# Designing a minibinder for a bacterial flavin reductase family protein

The target is a bacterial protein of the flavin reductase family, and the binder is an 86-residue miniprotein.

Target sequence: MSNINEFDPALGKIPSGIFILTIGTGDRATGMLASWVMQAGFEPPMVTVAVKQGRYVCDWLTEGQPFVLNLVGDGQTEFLKHFGKGFEPGVAAFEGVETKNCRTGVPMLSAALGYLECEPAGHVDSSDHRVFVARVVRGALTSDAEPMVHVRKSGAHY

Starting binder: GLELFAEAIDEALEEPPDALAAVRGVLELYRANDLGSEEEIAEAEEEFEQLVEERGVTDEEELRAAAEQFLIDFAMSYQDEYGNFN

The predicted pose of the binder on its target:
């Protein structure tokens, strides 16, 4: 993986968690791998999520659709393999994946380490990404596992 | 699409004589599909070989787990081109 800038190795050392962002309801529901998630406030509890501009999930978040951040636990590589292949709008994203619905009807992943139910509360464009600020309205840990941690060799890619 | 890479990783880890062969097989799919430079692919192979040597692994289960994580990490580097990641 080639560096674009001399500081790309330093950017790559910024560690992140791994999440599955679930959004939409019914036949429109989908899931996307997300690693650019950060806690961003206490009262009310807030997070940021960066999503590449041009993705339909970016449009849905911009419209204010509620979503869930499903925390991926250490060793849960099946979530990466399943959701890493990507899903076009309208494609069934949860075949073979056990889900529950939150109050909004957005799927939650039963096997995840935990979940955070989120409501978009604004955004800022950050070059080729849009950074959403979102309020956490509900959530829980559902396992004692450790989180999956992602560290890159270079910040020129995810 | 990216379904091919997920399936390729699973198949390589179930069928090959060892984890190193599995890693080489998946990296060859990347090379064959022009995903990453030949230099990047060669560096990835060397990196996994060094990881194997440093761990001194005689346990096939540990080696296969390391191979799976290594291949997933490598595939994530190309998700922007072929998948939904952020």
């Amino acid at each position: 993986m080639s560096n674009i800038n001399e500081f790309d190795p330093a950017l790559g050392k910024i560690p992140s968690g791994i999440f599955i962002l679930t959004i939409g309801t019914g036949d429109r529901a989908t899931g996307m791998l997300a690693s650019w998630v950060m806690q961003a406030g206490f009262e009310p509890p807030m997070v940021t999520v960066a999503v590449k501009q041009g993705r339909y999930v970016c449009d849905w978040l911009t419209e204010g659709q509620p979503f869930v951040l499903n925390l991926v636990g250490d060793g849960q590589t099946e979530f990466l393999k399943h959701f890493g292949k990507g899903f076009e709008p309208g494609v069934a994203a949860f075949e073979g994946v056990e889900t529950k619905n939150c109050r909004t009807g957005v799927p939650m992943l039963s096997a995840a380490l935990g979940y955070l139910e989120c409501e978009p509360a604004g955004h800022v464009d950050s070059s080729d990404h849009r950074v959403f600020v979102a309020r956490v309205v509900r959530g829980a840990l559902t396992s004692d596992a450790e989180p999956m941690v992602h560290v890159r060799k270079s910040g020129a890619h995810y | 699409g990216l379904e091919l890479f997920a399936e390729a990783i699973d198949e390589a880890l179930e069928e090959p004589p060892d984890a190193l062969a599995a890693v080489r097989g998946v990296l060859e799919l990347y090379r064959a599909n022009d995903l990453g430079s030949e230099e990047e692919i060669a560096e990835a192979e060397e990196e996994f070989e060094q990881l194997v040597e440093e761990r001194g692994v005689t346990d096939e289960e540990e080696l296969r787990a390391a191979a799976e994580q290594f291949l997933i990490d490598f595939a994530m580097s190309y998700q922007d081109e072929y998948g939904n990641f952020n």

The site includes a helical stretch of the target around residues 77–85, strands near Leu33 and Lys52, and loops at both ends of its chain. All structures and binding effects here are computed estimates that only experiments could confirm.

Each step makes one or more swaps in the incumbent, the best binder so far, and is judged against it. The first incumbent is the starting binder, which has no reliable placement on the target.

## L2F

What does phenylalanine do in the binder's opening loop? It is predicted to boost binding, and L2F is carried forward.

Phe2 rests against the target's Lys81 and Gly84. A flat ring may suit the surface formed by a lysine's hydrocarbon stem and a glycine, although Leu2 offers no dependable contacts for comparison.

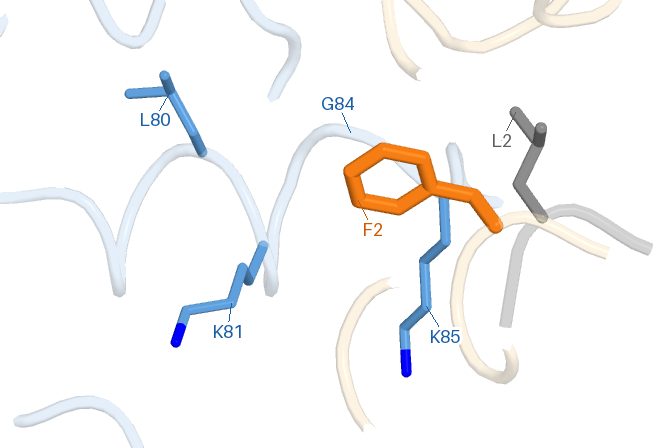
L2F near target Leu80, Lys81, Gly84 and Lys85, with the old side chain gray, the new one orange and target residues blue. Here and below, any dashes link polar atoms that lie close in one sampled model; the text counts only contacts that most of the models share.

## A6W

How does tryptophan fare in the binder's first helix? Computed binding goes down, so Ala6 stays.

The alanine sits against the target's Lys81, whereas the Trp6 variant cannot be placed with confidence. A spot that fits a methyl group may lack room for a double ring.

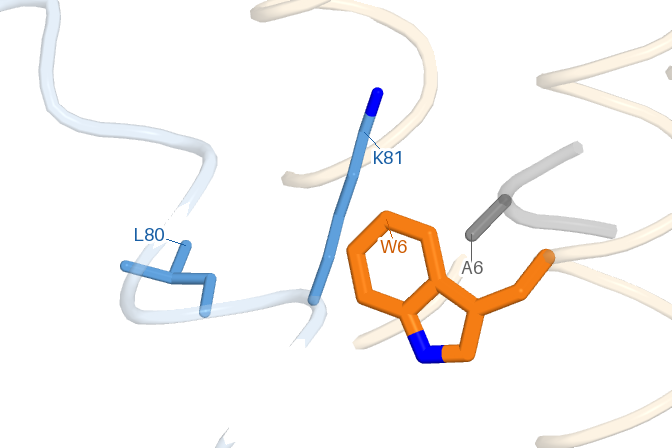
A6W beside target Leu80 and Lys81.

## D73Q/S77E/F85I

What follows from two swaps in the fourth helix and one in the tail? Together they are predicted to boost binding, giving a new incumbent.

Binder Asp73 only grazes the target's His150, but the longer Gln73 hydrogen-bonds to it and to the Val149 backbone. Binder Ser77 touches target Met1, while Glu77 lies along target Arg152 and Lys153 and bonds to the backbone of Lys153 and Ser154. Binder Ile85 keeps phenylalanine's contacts with target Leu33, Tyr158 and Arg55, but loses Ser35.

Elsewhere, binder Gln69 gains hydrogen bonds to target Asp74 and Gly75, and binder Glu3 loses a salt bridge with target Lys85. The added polar contacts plausibly help, but no single swap can take the credit.

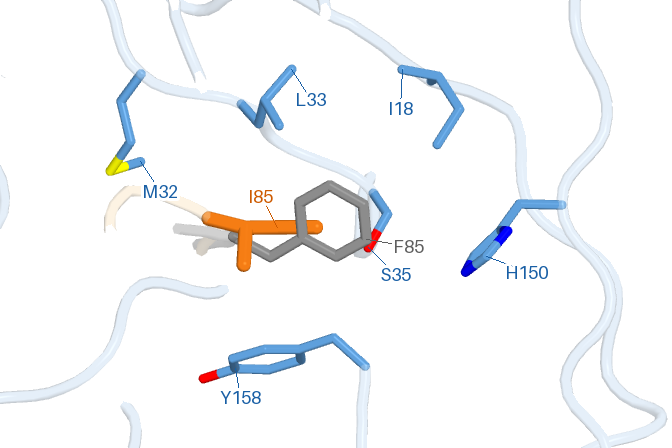
F85I among target Ile18, Met32, Leu33, Ser35, His150 and Tyr158.

## E40K

What happens when a charge in the third helix is reversed? Computed binding drops sharply, and the incumbent stands.

Binder Glu40 touches the target's Met1 and hydrogen-bonds to its backbone. With Lys40, no convincing complex emerges. Lysine cannot accept a hydrogen bond through its side chain, and it may be repelled by the target's positive amino terminus.

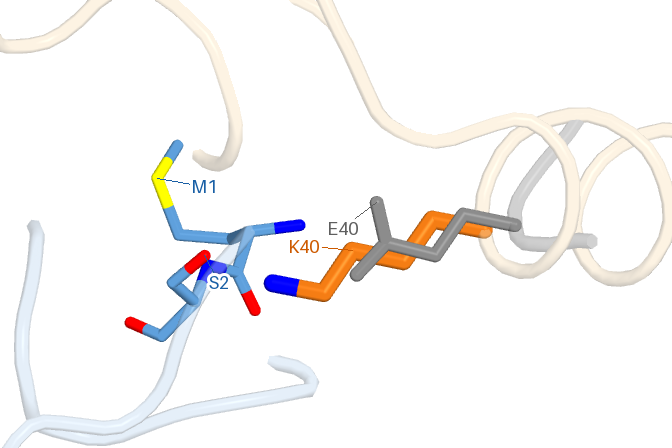
E40K near target Met1 and Ser2, with the variant laid onto the earlier design's pose.

## N86R

What does arginine do as the binder's last residue? The swap is predicted to diminish binding and is dropped.

Asn86 nestles against the target's Trp36 and Tyr158, and its side chain and backbone form hydrogen bonds with target Leu33, Ser35, Trp36, Lys52 and Arg55. Arg86 gives all this up and merely brushes target Met1. The pocket probably needs something short and polar.

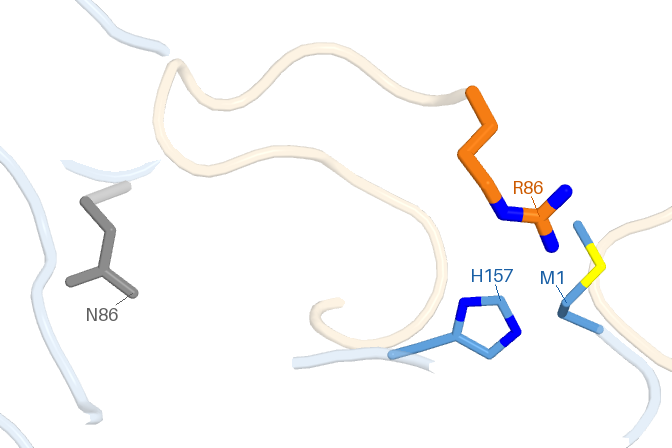
N86R near target Met1 and His157, with the old binder laid onto the new pose.

## M76Q

How does an amide compare with methionine in the fourth helix? Computed binding falls steeply, so Met76 remains.

Binder Met76 lies against the target's Leu80 and His150; with Gln76, the binder's placement becomes uncertain. The two side chains are similar in length, which suggests that this patch prefers a nonpolar partner.

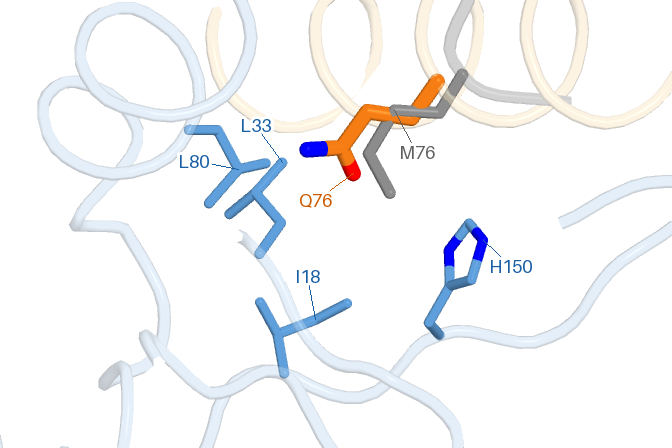
M76Q near target Ile18, Leu33, Leu80 and His150, with the variant laid onto the earlier design's pose.

## E3Q/E40K/M76I

What comes of replacing two glutamates and the methionine together? The trio is predicted to diminish binding greatly and is discarded.

In the incumbent, Glu3 touches target Lys85, Glu40 holds target Met1, and Met76 meets target Leu80 and His150. The variant has no trustworthy pose. E40K is very damaging alone, so this step says little about Gln3 or Ile76.

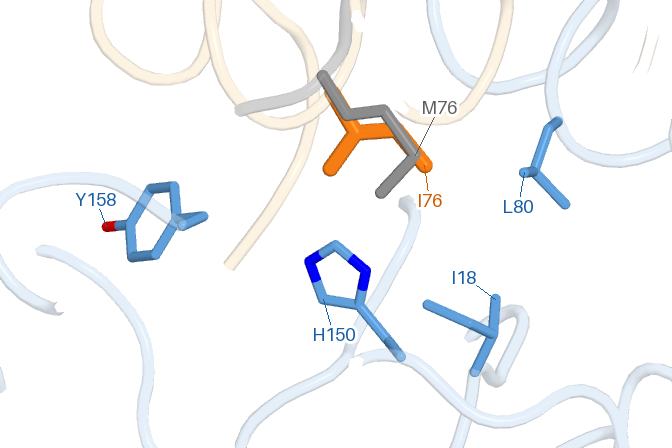
M76I near target Ile18, Leu80, His150 and Tyr158.

## E40A/E68M/M76V

How do nonpolar replacements fare across the third and fourth helices? Computed binding goes far down, and none is kept.

Binder Glu68 hydrogen-bonds to the target's Thr77 and forms a salt bridge with Lys81, despite lying near the like-charged Glu78. Methionine cannot replace that charge, Ala40 has no side chain fit for bonding to target Met1, and Val76 has less reach than methionine. No reliable complex forms, and the blame cannot be divided.

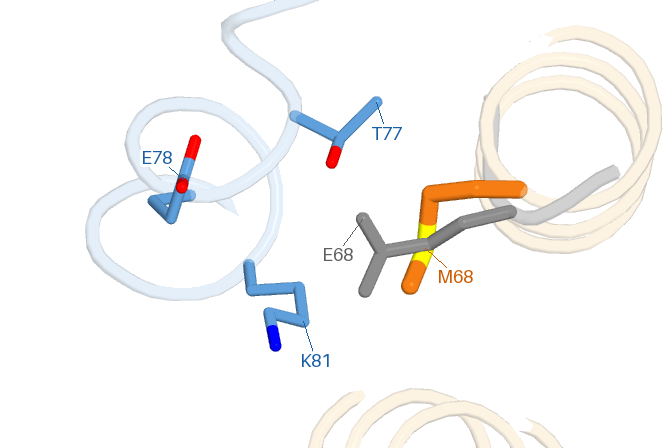
E68M beside target Thr77, Glu78 and Lys81.

## E3W/E47Q

What about tryptophan in the opening loop and glutamine in the third helix? The pair is predicted to boost binding and joins the incumbent.

Binder Trp3 leans on the target's Lys85, as Glu3 does, but offers a broader surface. Binder Gln47 loses glutamate's salt bridge with target Lys153 and makes no lasting contact, while binder Glu77 picks up a bridge to that lysine. Either swap, or both, could be responsible.

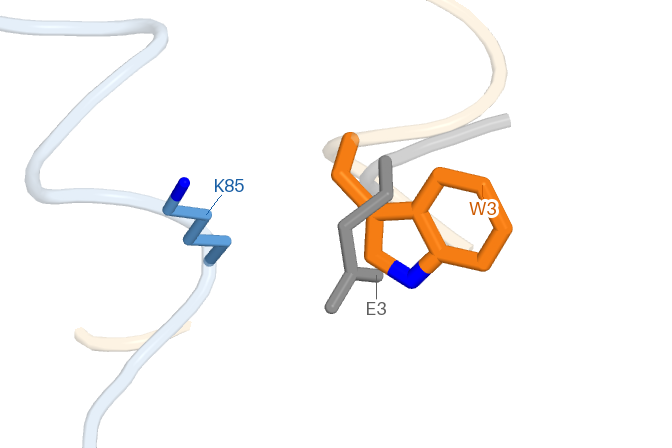
E3W beside target Lys85.

## F2R

What happens when the phenylalanine gives way to arginine? Computed binding goes up, and Arg2 is adopted.

By now, binder Phe2 only skims the target's Leu80, Lys81 and Gly84. Arg2 has no persistent partner, but neighboring Trp3 gains a hydrogen bond to the target's Leu80 backbone, while binder Gly83 loses one to target Arg55. The benefit may be indirect, with a water-loving residue letting the tryptophan settle.

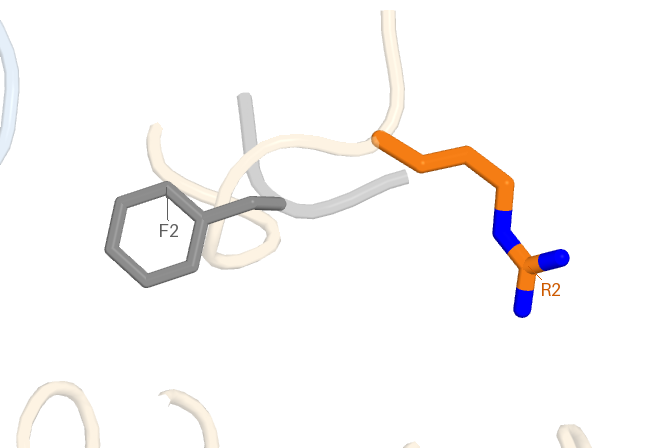
F2R, with the old binder laid onto the new pose and no target residue close enough to draw.

## Q69N

What does shortening an amide in the fourth helix do? It is predicted to diminish binding severely, so Gln69 stays.

The glutamine hydrogen-bonds to the target's Asp74 and Gly75 backbone and rests on Thr77 and Met148. Asn69 loses those bonds and only grazes the latter pair. Binder Asp80 also loses its bond to target His157. Since the amide is unchanged, reach is the likely issue.

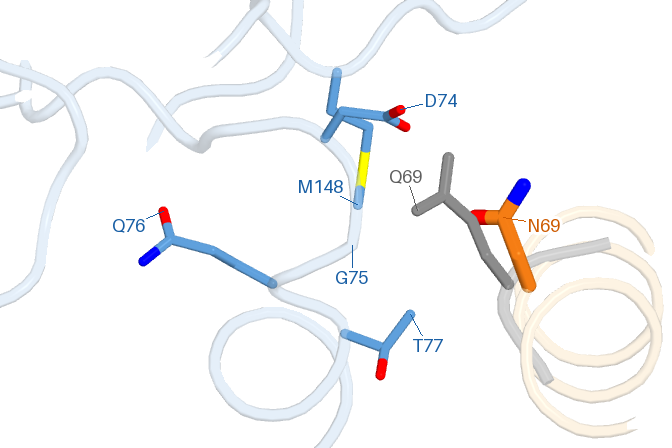
Q69N among target Asp74, Gly75, Gln76, Thr77 and Met148.

## E68D

And what does shortening the acid next door do? Computed binding goes down, leaving the incumbent in place.

Binder Asp68 keeps the hydrogen bond to target Thr77 and the salt bridge with Lys81, so local contacts do not explain the decline. Farther away, binder Trp3 loses its bond to target Leu80, and binder Asp10 comes near the like-charged target Glu78. The shorter side chain may pull the binder slightly out of position.

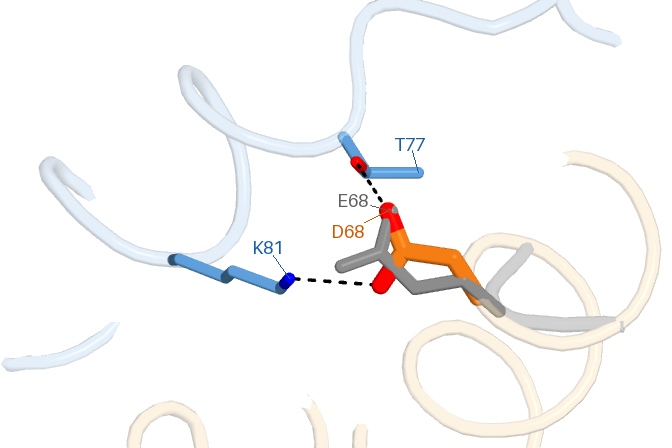
E68D beside target Thr77 and Lys81.

## E68G

What if that side chain is removed altogether? A large fall in binding is predicted, and Glu68 is retained.

Binder Gly68 makes only faint contact with target Thr77, losing both the hydrogen bond and the bridge to Lys81. Binder Glu40 also lets go of target Met1. Aspartate's milder penalty suggests that the acid matters, though glycine may also loosen the helix.

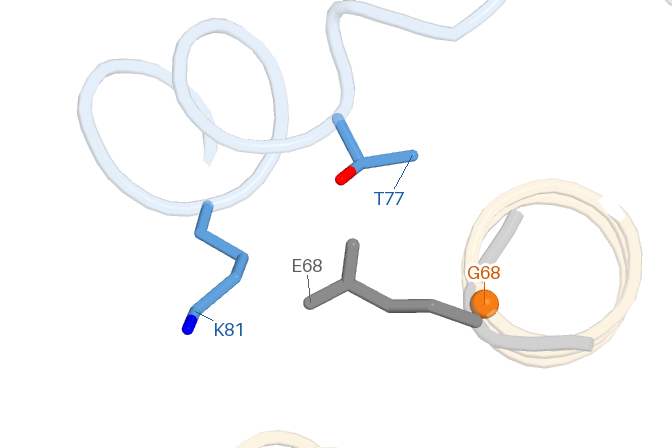
E68G beside target Thr77 and Lys81.

## M76N/E77R/N84D

How do three swaps across the fourth helix and tail fare? Computed binding plunges, and all are set aside.

In the incumbent, Met76 touches target His150, Glu77 bridges to target Lys153, and Asn84 meets target Arg55, Gly84 and Gly86. The variant cannot be positioned reliably. It makes a nonpolar contact polar, reverses a charge and adds another, and any of these could contribute.

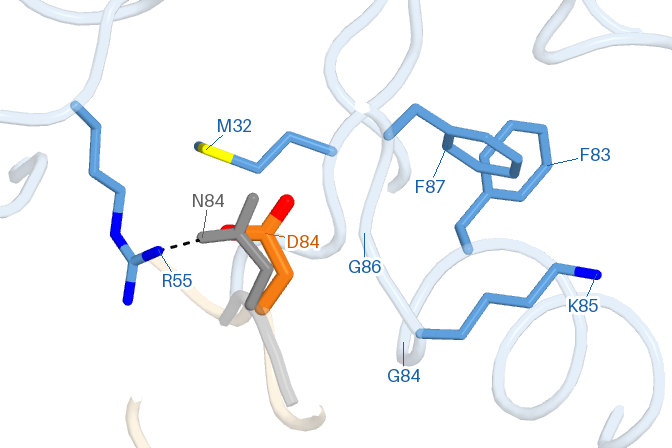
N84D among target Met32, Arg55 and the stretch from Phe83 to Phe87.

## E77R

What does that charge reversal do alone? It is predicted to diminish binding greatly, so Glu77 stays.

The glutamate pairs with the target's Lys153 and accepts backbone hydrogen bonds from Lys153 and Ser154. Arg77 loses these and makes only glancing contacts along this loop, probably because it faces the positive Arg152 and Lys153. This swap could be enough to account for the previous step's outcome.

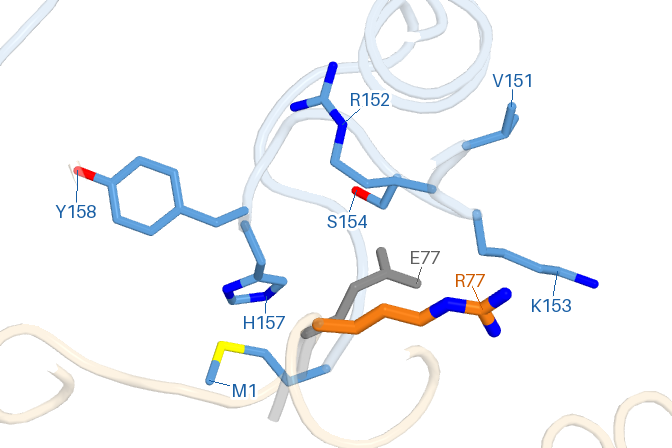
E77R near target Met1, Arg152, Lys153, Ser154, His157 and Tyr158.

## E40S/E68Q/M76L

What comes of serine, glutamine and leucine at these three helical positions? Computed binding goes down heavily, and the incumbent is unchanged.

The model finds no dependable arrangement. Binder Ser40 may be too short to reach target Met1, Gln68 lacks the charge to pair with target Lys81, and branched Leu76 may fit target His150 differently from methionine. Their separate effects remain unknown.

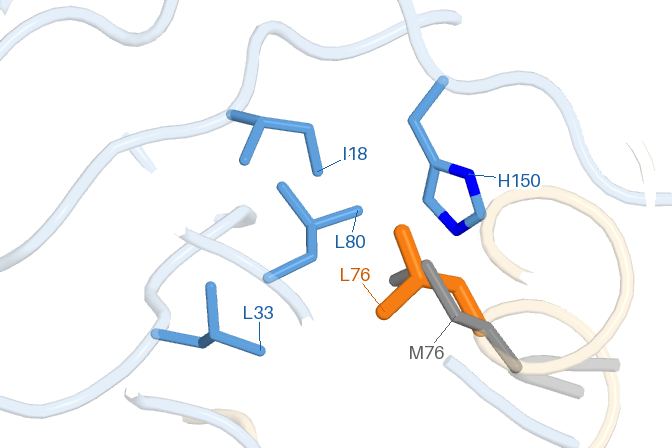
M76L near target Ile18, Leu33, Leu80 and His150.

## P16E

What does glutamate do in the loop after the binder's first helix? It is predicted to boost binding, and the swap is kept.

Neither Pro16 nor Glu16 has a regular partner on the target, and binder Arg55 loses a salt bridge with target Asp74. The contacts do not explain the gain; loop flexibility or overall charge might.

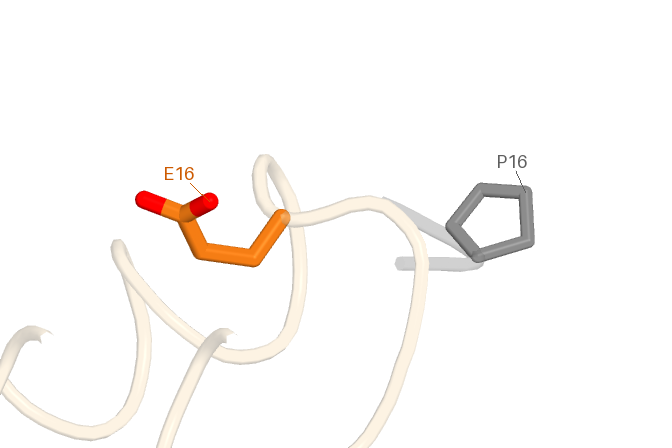
P16E, with the old binder laid onto the new pose and no target residue close enough to draw.

## The resulting binder

The best design carries L2R/E3W/P16E/E47Q/D73Q/S77E/F85I. Its predicted binding is far better than the starting binder's, and its interface is modelled with confidence.

Final binder: GRWLFAEAIDEALEEEPDALAAVRGVLELYRANDLGSEEEIAEAEEQFEQLVEERGVTDEEELRAAAEQFLIQFAMEYQDEYGNIN

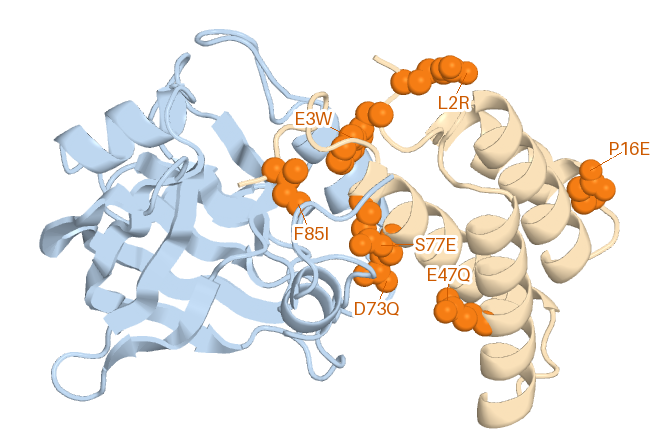
The whole final complex, with the target pale blue, the binder pale orange and side chains that differ from the start as orange spheres.

## What this target wants

The predictions favor an interface carried by the binder's fourth helix, tail and opening residues. In that helix, they favor glutamate at 68 for target Thr77 and Lys81, glutamine's full reach at 69 for target Asp74 and Gly75, and glutamate at 77 for the target's basic Arg152–Ser154 stretch. Target His150 is met by polar Gln73 and nonpolar Met76, although Gln73 is never tested alone, nor are other nonpolar residues at 76.

In the tail, the predictions favor compact, polar Asn86 beside target Ser35 and Trp36, with Ile85 against target Leu33 and Tyr158. At the other end, the favored design spreads Trp3 over target Leu33, Lys81, Gly84 and Lys85, keeps Ala6 small, and needs no direct contact from position 2. Glu40 is also worth keeping, though its contact with target Met1 does not persist in the final model.

The swaps to avoid, on these predictions, are lysine at binder position 40, arginine at 77 or 86, tryptophan at 6, glutamine at 76, and shorter side chains at 68 or 69.